The target is a DUF982 domain-containing protein from Mesorhizobium, or possibly one domain of it. Its site is a helical surface rich in alanine, edged by charged side chains and loops.

Target sequence: MGTFLPLFVKLVDRKSMTVSSICEAEDALQGQWPNKGAAAYRDACRLIAEAKDGSCSPAVAFAAFKAAAIDQHLLQPEPGARHVEQRAINHRDDEPPSPSIK

Starting minibinder, 72 residues: GSSSSRSLRELRKEFEEFGKEFPEFAKYFEKYIKSNGGENPESMMMFLRVLREELRENPEFYEEMKKYLKSR

The predicted pose of the binder on its target:
Amino acid sequence: MGTFLPLFVKLVDRKSMTVSSICEAEDALQGQWPNKGAAAYRDACRLIAEAKDGSCSPAVAFAAFKAAAIDQHLLQPEPGARHVEQRAINHRDDEPPSPSIK
Amino acid sequence: GSSSSRSLRELRKEFEEFGKEFPEFAKYFEKYIKSNGGENPESMMMFLRVLREELRENPEFYEEMKKYLKSR
């Protein structure tokens, strides 16, 4: 059974979840969302239920969940993915753009 | 004003591009777009963008979709 690339979701009550399956998405949908009236949220709930029932592709339901999380700004960066890894052991060494006196 | 007309036009363009890129899935996703009722085009555009990205970048996602459609 395939799992999906994990989503790192932070709910309103600051509960963080890693979601990589339909079951985990269903659990997250039961948590604290900013707006449970939003179309994307309601569609995700419906499609997740349809996927569990076999009426919808699990991939489609997962994509709907991801869209709902993006819609409400709940996705977090992947943990451990440091964009600027050596960036700031210390800021003391500023001024790499040498003072161009010219 | 005209902002909701613009959003619907953009949604149609997004779906047309999706159908060109993934014609094998277009009719299947048309059903889900209709299910949303079309009242919130920004939500639907976000859904389509997620689908396009996953299908392009995640071979397992693509294969799960193919397997699902084939078994139906």

Every structure and binding outcome here is computed, and none has been measured. Each round alters the incumbent, the best design so far, and is compared with it.

## Round 1: position 36

What does N36H do in the binder's second helix? It is predicted to be tolerated, without a gain, so the incumbent stays. Asn36 only grazes target Asp43 and Arg46, and histidine grazes just Arg46. Binder Tyr28 also loses target Ser57, at little apparent cost.

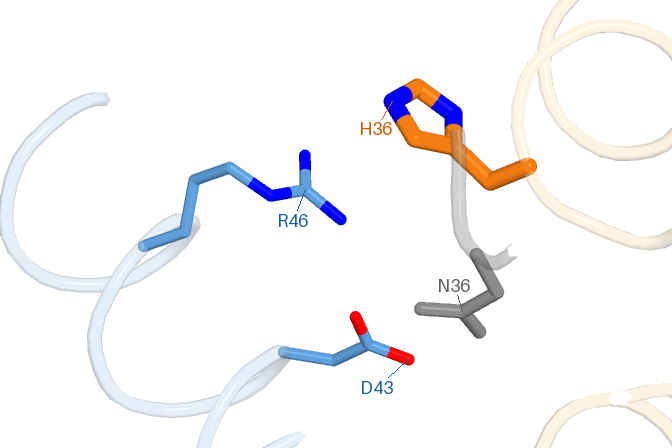
N36H beside target Asp43 and Arg46, with the old side chain gray, the new one orange and target residues blue. These views use one predicted model apiece and draw its polar contacts as dashes; the discussion ignores those that don't recur across predictions.

## Round 2: position 61

Does adding a hydroxyl with F61Y matter in the fourth helix? The modelled interaction is essentially unchanged, and phenylalanine stays. The ring keeps target Phe4 and Ala59, loses Ala63, and gains hydrogen bonds to the backbone of Thr3 and Leu5. The gains and losses may cancel.

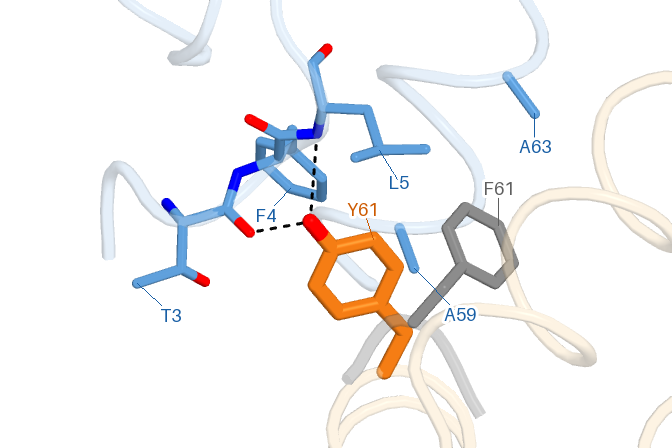
F61Y with target Thr3, Phe4, Leu5, Ala59 and Ala63.

## Round 3: positions 32 and 58

How do Y32L and N58D fare together? The calculation favors them, and both are carried forward. In the second helix, Leu32 gives up tyrosine's contacts with target Leu47 and Val60. In a binder loop, Asp58 still rests against target Leu5 and now hydrogen-bonds to its backbone. A carboxylate is a good partner for a backbone NH, which may explain the gain, though neither substitution is tested alone.

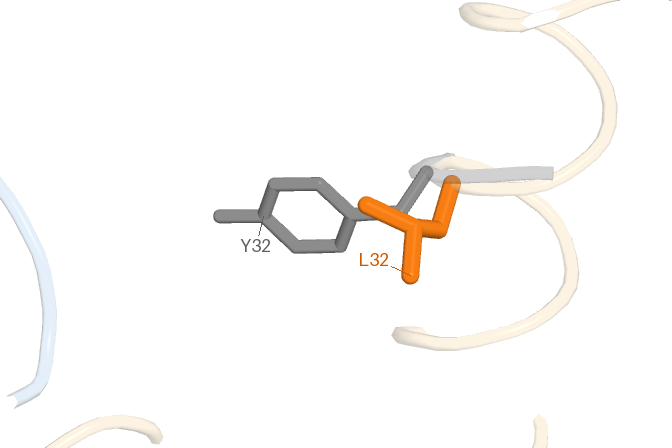
Y32L in the new pose, with no target residue near enough to draw.

## Round 4: positions 47 and 53

What follows from F47Q and E53R in the third helix? The pair is predicted to be severely damaging and is dropped. No reliable binding arrangement emerges. In the incumbent, Phe47 covers target Ala63 and Ala64, while Glu53 forms a salt bridge with target Lys66. A polar amide on that nonpolar patch, or arginine facing lysine, could each be responsible.

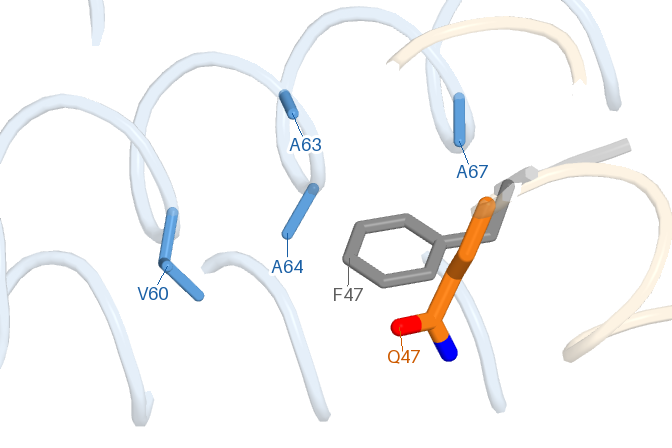
F47Q overlaid on the earlier pose, with target Val60, Ala63, Ala64 and Ala67.

## Round 5: positions 46 and 61

What if M46R accompanies F61Y? The modelled interaction gets much weaker, and neither is kept. The binder sits differently: its Arg46 merely brushes target Asp71, where methionine lay against Ala67 and Ile70, and its Tyr61 shifts to target Leu5. Since F61Y alone was tolerated, the charge at 46 is the likelier culprit.

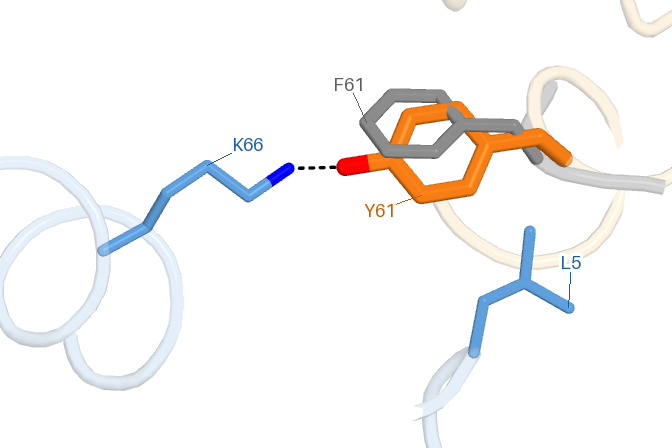
F61Y in the new pose, with target Leu5 and Lys66.

## Round 6: positions 46 and 47

How does the third helix take M46W with F47Q? The calculation strongly disfavors this pair, leaving the incumbent in place. The model cannot place the binder with confidence. Tryptophan may be too bulky against target Ala67 and Ile70, but glutamine again replaces the ring at 47, so the blame cannot be divided.

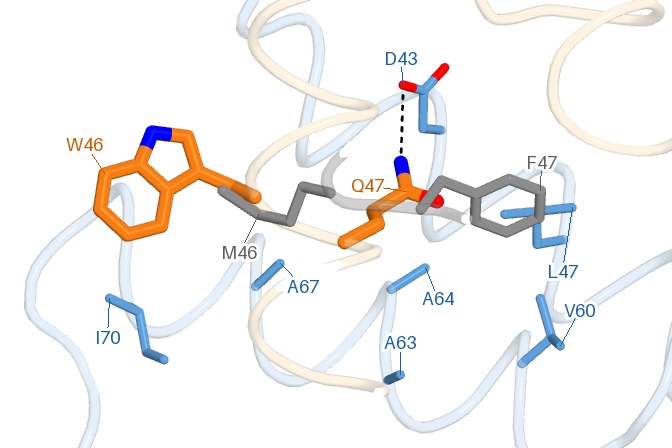
M46W and F47Q with target residues including Val60, Ala63, Ala64, Ala67 and Ile70.

## Round 7: positions 47 and 57

And F47E with E57R, also in the third helix? They are predicted to be highly damaging and are discarded. Again there is no dependable pose. Binder Glu57 only skimmed target Leu5, so suspicion falls on putting a charge over the alanines that Phe47 covered.

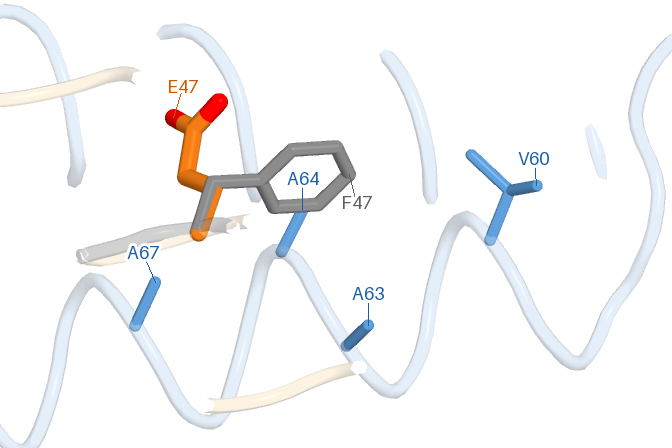
F47E overlaid on the earlier pose, with target Val60, Ala63, Ala64 and Ala67.

## Round 8: position 36

What does N36L bring? The modelled interaction gets stronger, and this becomes the incumbent. Asn36 had no lasting contact, whereas leucine lies against target Asp43 and Leu47. Binder Phe29 also regains target Val60, lost in round 3. Leucine suits helices and probably extends the nonpolar contact surface.

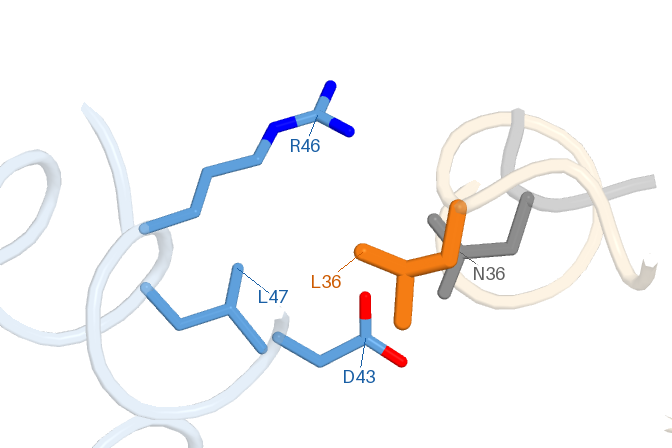
N36L in the new pose, with target Asp43, Arg46 and Leu47.

## Round 9: positions 53 and 68

What happens with E53R and Y68V? They are heavily disfavored by the calculation and set aside. Binder Arg53 finds no steady partner, forfeiting the salt bridge to target Lys66. In the fourth helix, valine keeps target Ser57 but loses tyrosine's packing on Cys56 and its hydrogen bonds to the Ser55 and Cys56 backbone. Either loss could matter.

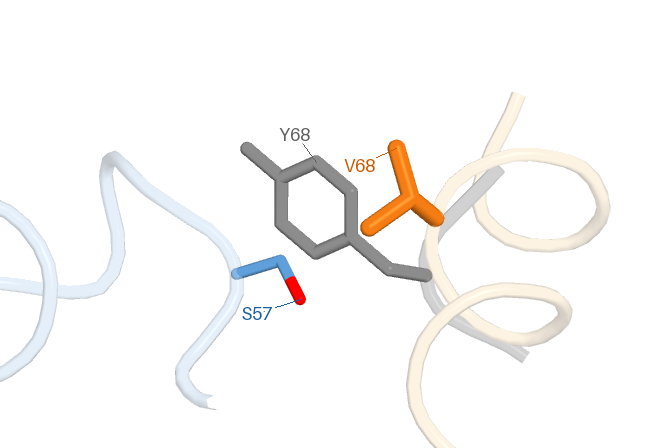
Y68V in the new pose, with target Ser57.

## Round 10: positions 50 and 64

Where do V50F and E64R lead? The modelled interaction becomes far weaker, so the incumbent stands. No trustworthy complex is found. Binder Val50 nestles among target Ala63, Lys66 and Ala67, where a ring may not fit. Yet arginine could also disturb binder Glu64's seat on target Phe4, Pro58 and Ala59.

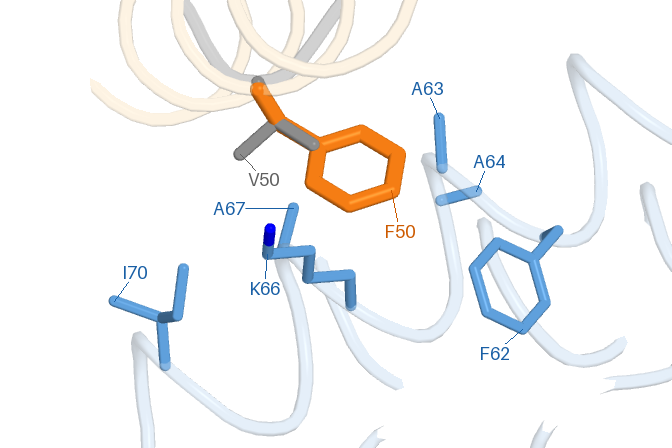
V50F overlaid on the earlier pose, with target residues including Ala63, Lys66, Ala67 and Ile70.

## Round 11: positions 36 and 65

What of L36Q and M65Q? Together they are predicted to be tolerated, though they do not displace the incumbent. Binder Gln36 trades packing on target Asp43 and Leu47 for a hydrogen bond to Arg46. In the fourth helix, Gln65 trades target Ala59 and Val60 for a hydrogen bond to Ser57. These polar partners may compensate for the lost packing.

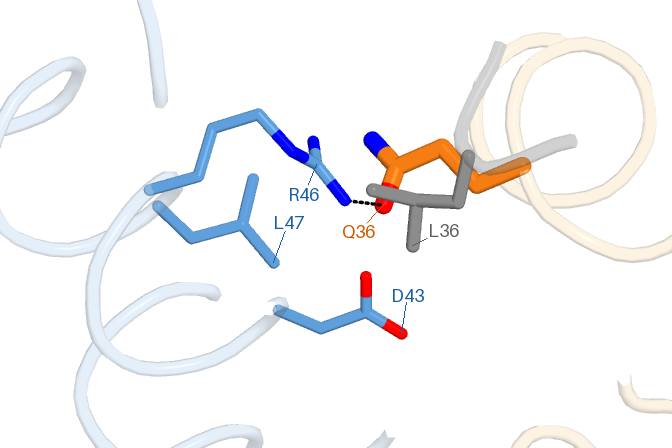
L36Q with target Asp43, Arg46 and Leu47.

## Round 12: positions 46 and 51

Do M46L and L51V change matters in the third helix? They are predicted to be advantageous, and both join the incumbent. Binder Leu46 keeps target Ala67 and Ile70 and adds Asp71, while Val51 largely withdraws from target Ala63. Binder Ser43 also meets target Ala40. Leucine, less flexible than methionine, may settle more readily here, but the credit belongs to the pair.

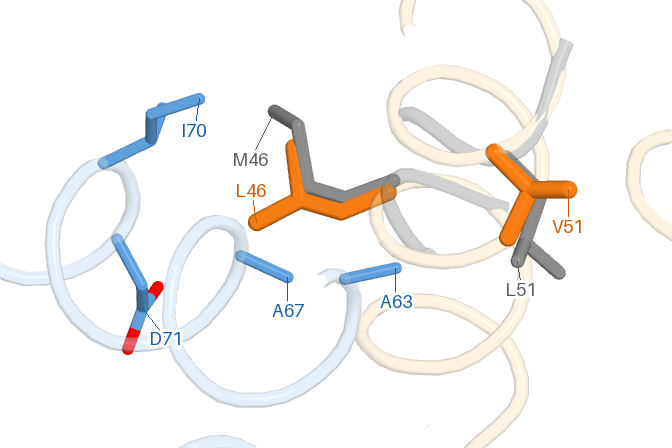
M46L and L51V with target Ala63, Ala67, Ile70 and Asp71.

## Round 13: position 50

What is the effect of V50T? The calculation is about indifferent, and valine remains. Threonine has nearly the same shape and touches the same target Ala63, Lys66 and Ala67. Size may count for more here than strict hydrophobicity.

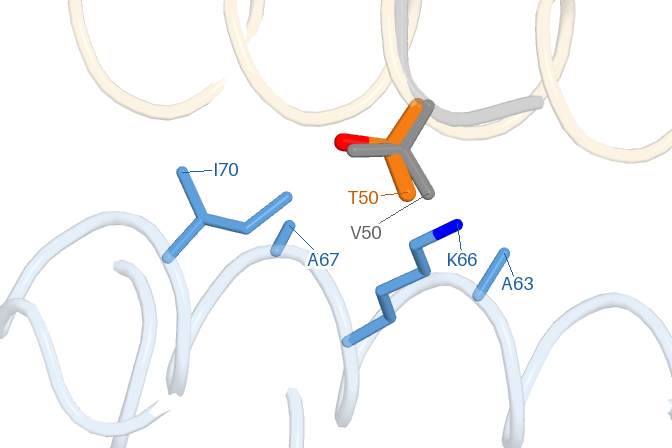
V50T with target Ala63, Lys66, Ala67 and Ile70.

## Round 14: position 68

How does Y68H compare? The modelled interaction gets weaker, so tyrosine stays. Histidine preserves the packing on target Cys56 and Ser57 but loses the hydrogen bond to the Ser55 backbone. Tyrosine's hydroxyl and longer reach appear useful, consistent with round 9.

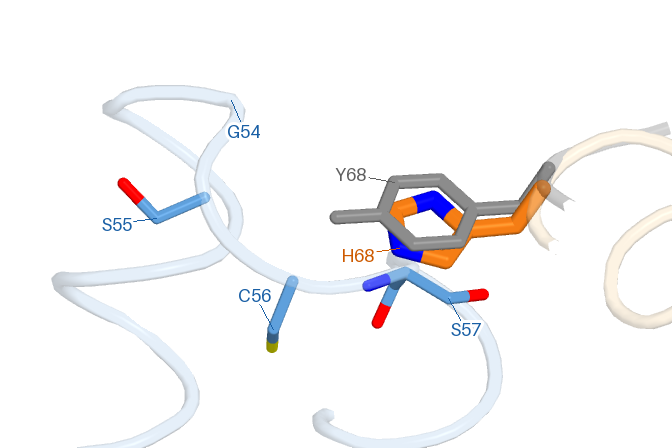
Y68H with target Gly54, Ser55, Cys56 and Ser57.

## Round 15: positions 28 and 65

What comes of pairing Y28W with M65Q? The result is predicted to be very damaging, and both are rejected. In the second helix, Trp28 touches target Val60 as tyrosine did, but neighboring Phe29 loses it. Gln65 again exchanges target Ala59 and Val60 for Ser57. Crowding by tryptophan is plausible, although glutamine was tolerated only with another partner in an earlier incumbent.

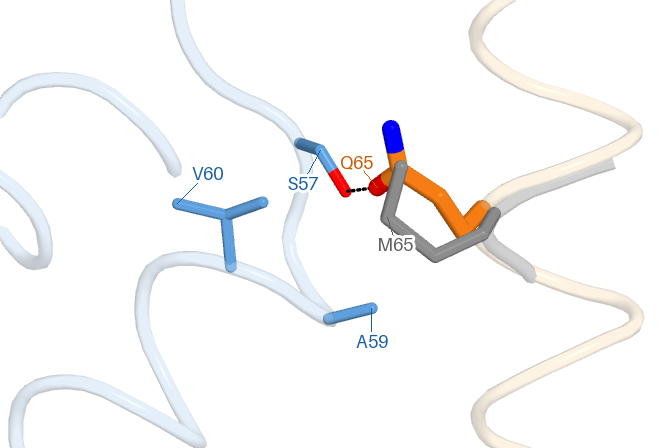
M65Q with target Ser57, Ala59 and Val60.

## Round 16: position 65

What about M65F alone? The calculation disfavors it sharply, and methionine is retained. Phenylalanine keeps target Val60 but loses Ala59. Binder Tyr28 and Phe29 come off Val60, and binder Glu64 leaves target Pro58. The rigid ring seems to displace neighbors that flexible methionine and glutamine can better accommodate.

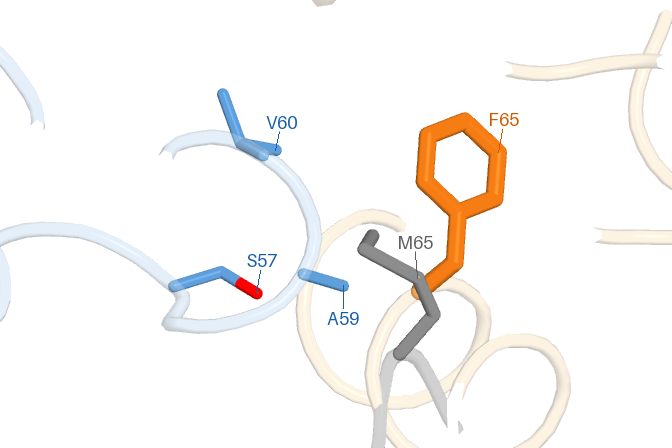
M65F with target Ser57, Ala59 and Val60.

## Round 17: positions 40 and 64

How do N40S and E64N turn out? The modelled interaction weakens, and the incumbent holds. In a binder loop, Ser40 loses asparagine's contact with target Ala39. Asn64 keeps glutamate's packing and adds hydrogen bonds to target Ser57 and the Ala59 backbone. However, binder Tyr28 and Phe29 lose target Val60, and Leu36 loses target Leu47. The lost packing may outweigh the new bonds.

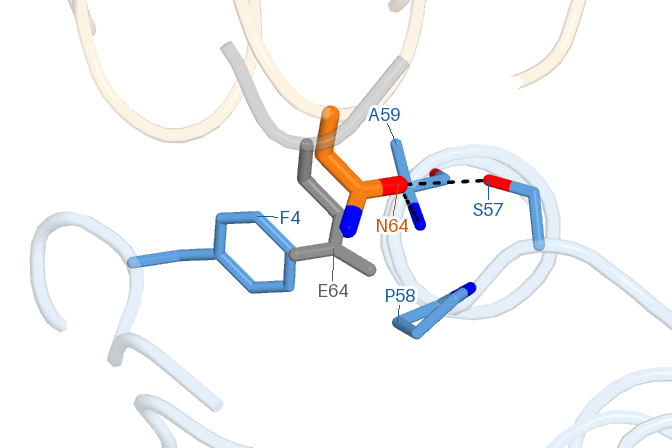
E64N with target Phe4, Ser57, Pro58 and Ala59.

## What this target wants

The best design comes from round 12 and carries Y32L, N36L, M46L, L51V and N58D. It is predicted to bind far better than the start, with a confidently modelled interface.

Final sequence: GSSSSRSLRELRKEFEEFGKEFPEFAKYFEKLIKSLGGENPESMMLFLRVVREELREDPEFYEEMKKYLKSR

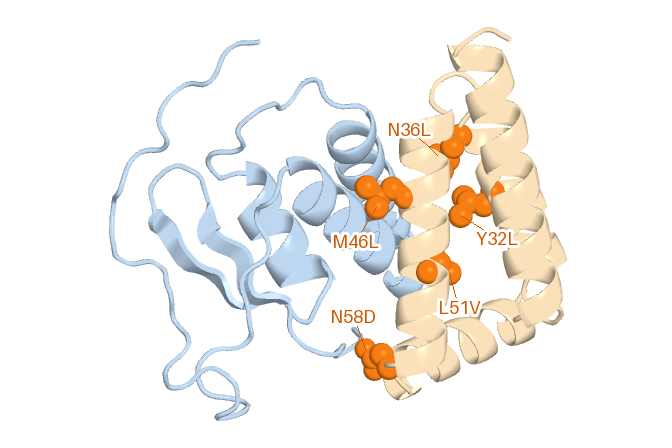
The final complex, with the target pale blue, the binder pale orange and the changed side chains as orange spheres.

The predictions favor a closely fitted nonpolar center. On the binder, that means Phe47 over target Ala63 and Ala64, leucine at 46 against Ala67 and Ile70, and a small branched residue at 50. Binder Tyr28, Phe29, Leu32 and Met65 gather around target Val60, while Phe61 covers target Phe4, Ala59 and Ala63. Leucine at 36 reaches target Leu47.

At the rim, the favored designs use polar side chains with specific partners: binder Asp58 for the target's Leu5 backbone, Tyr68 for its Ser55 backbone, and acidic residues at 53 and 54 near its Lys66.

The calculations argue against phenylalanine at 65 and shorter side chains at 68. On the less certain evidence of paired substitutions, they also discourage polar residues at 47, arginine at 46 or 53, and larger side chains at 28, 46 or 50. Extra hydrogen bonds do not reliably improve the prediction when packing is lost with them.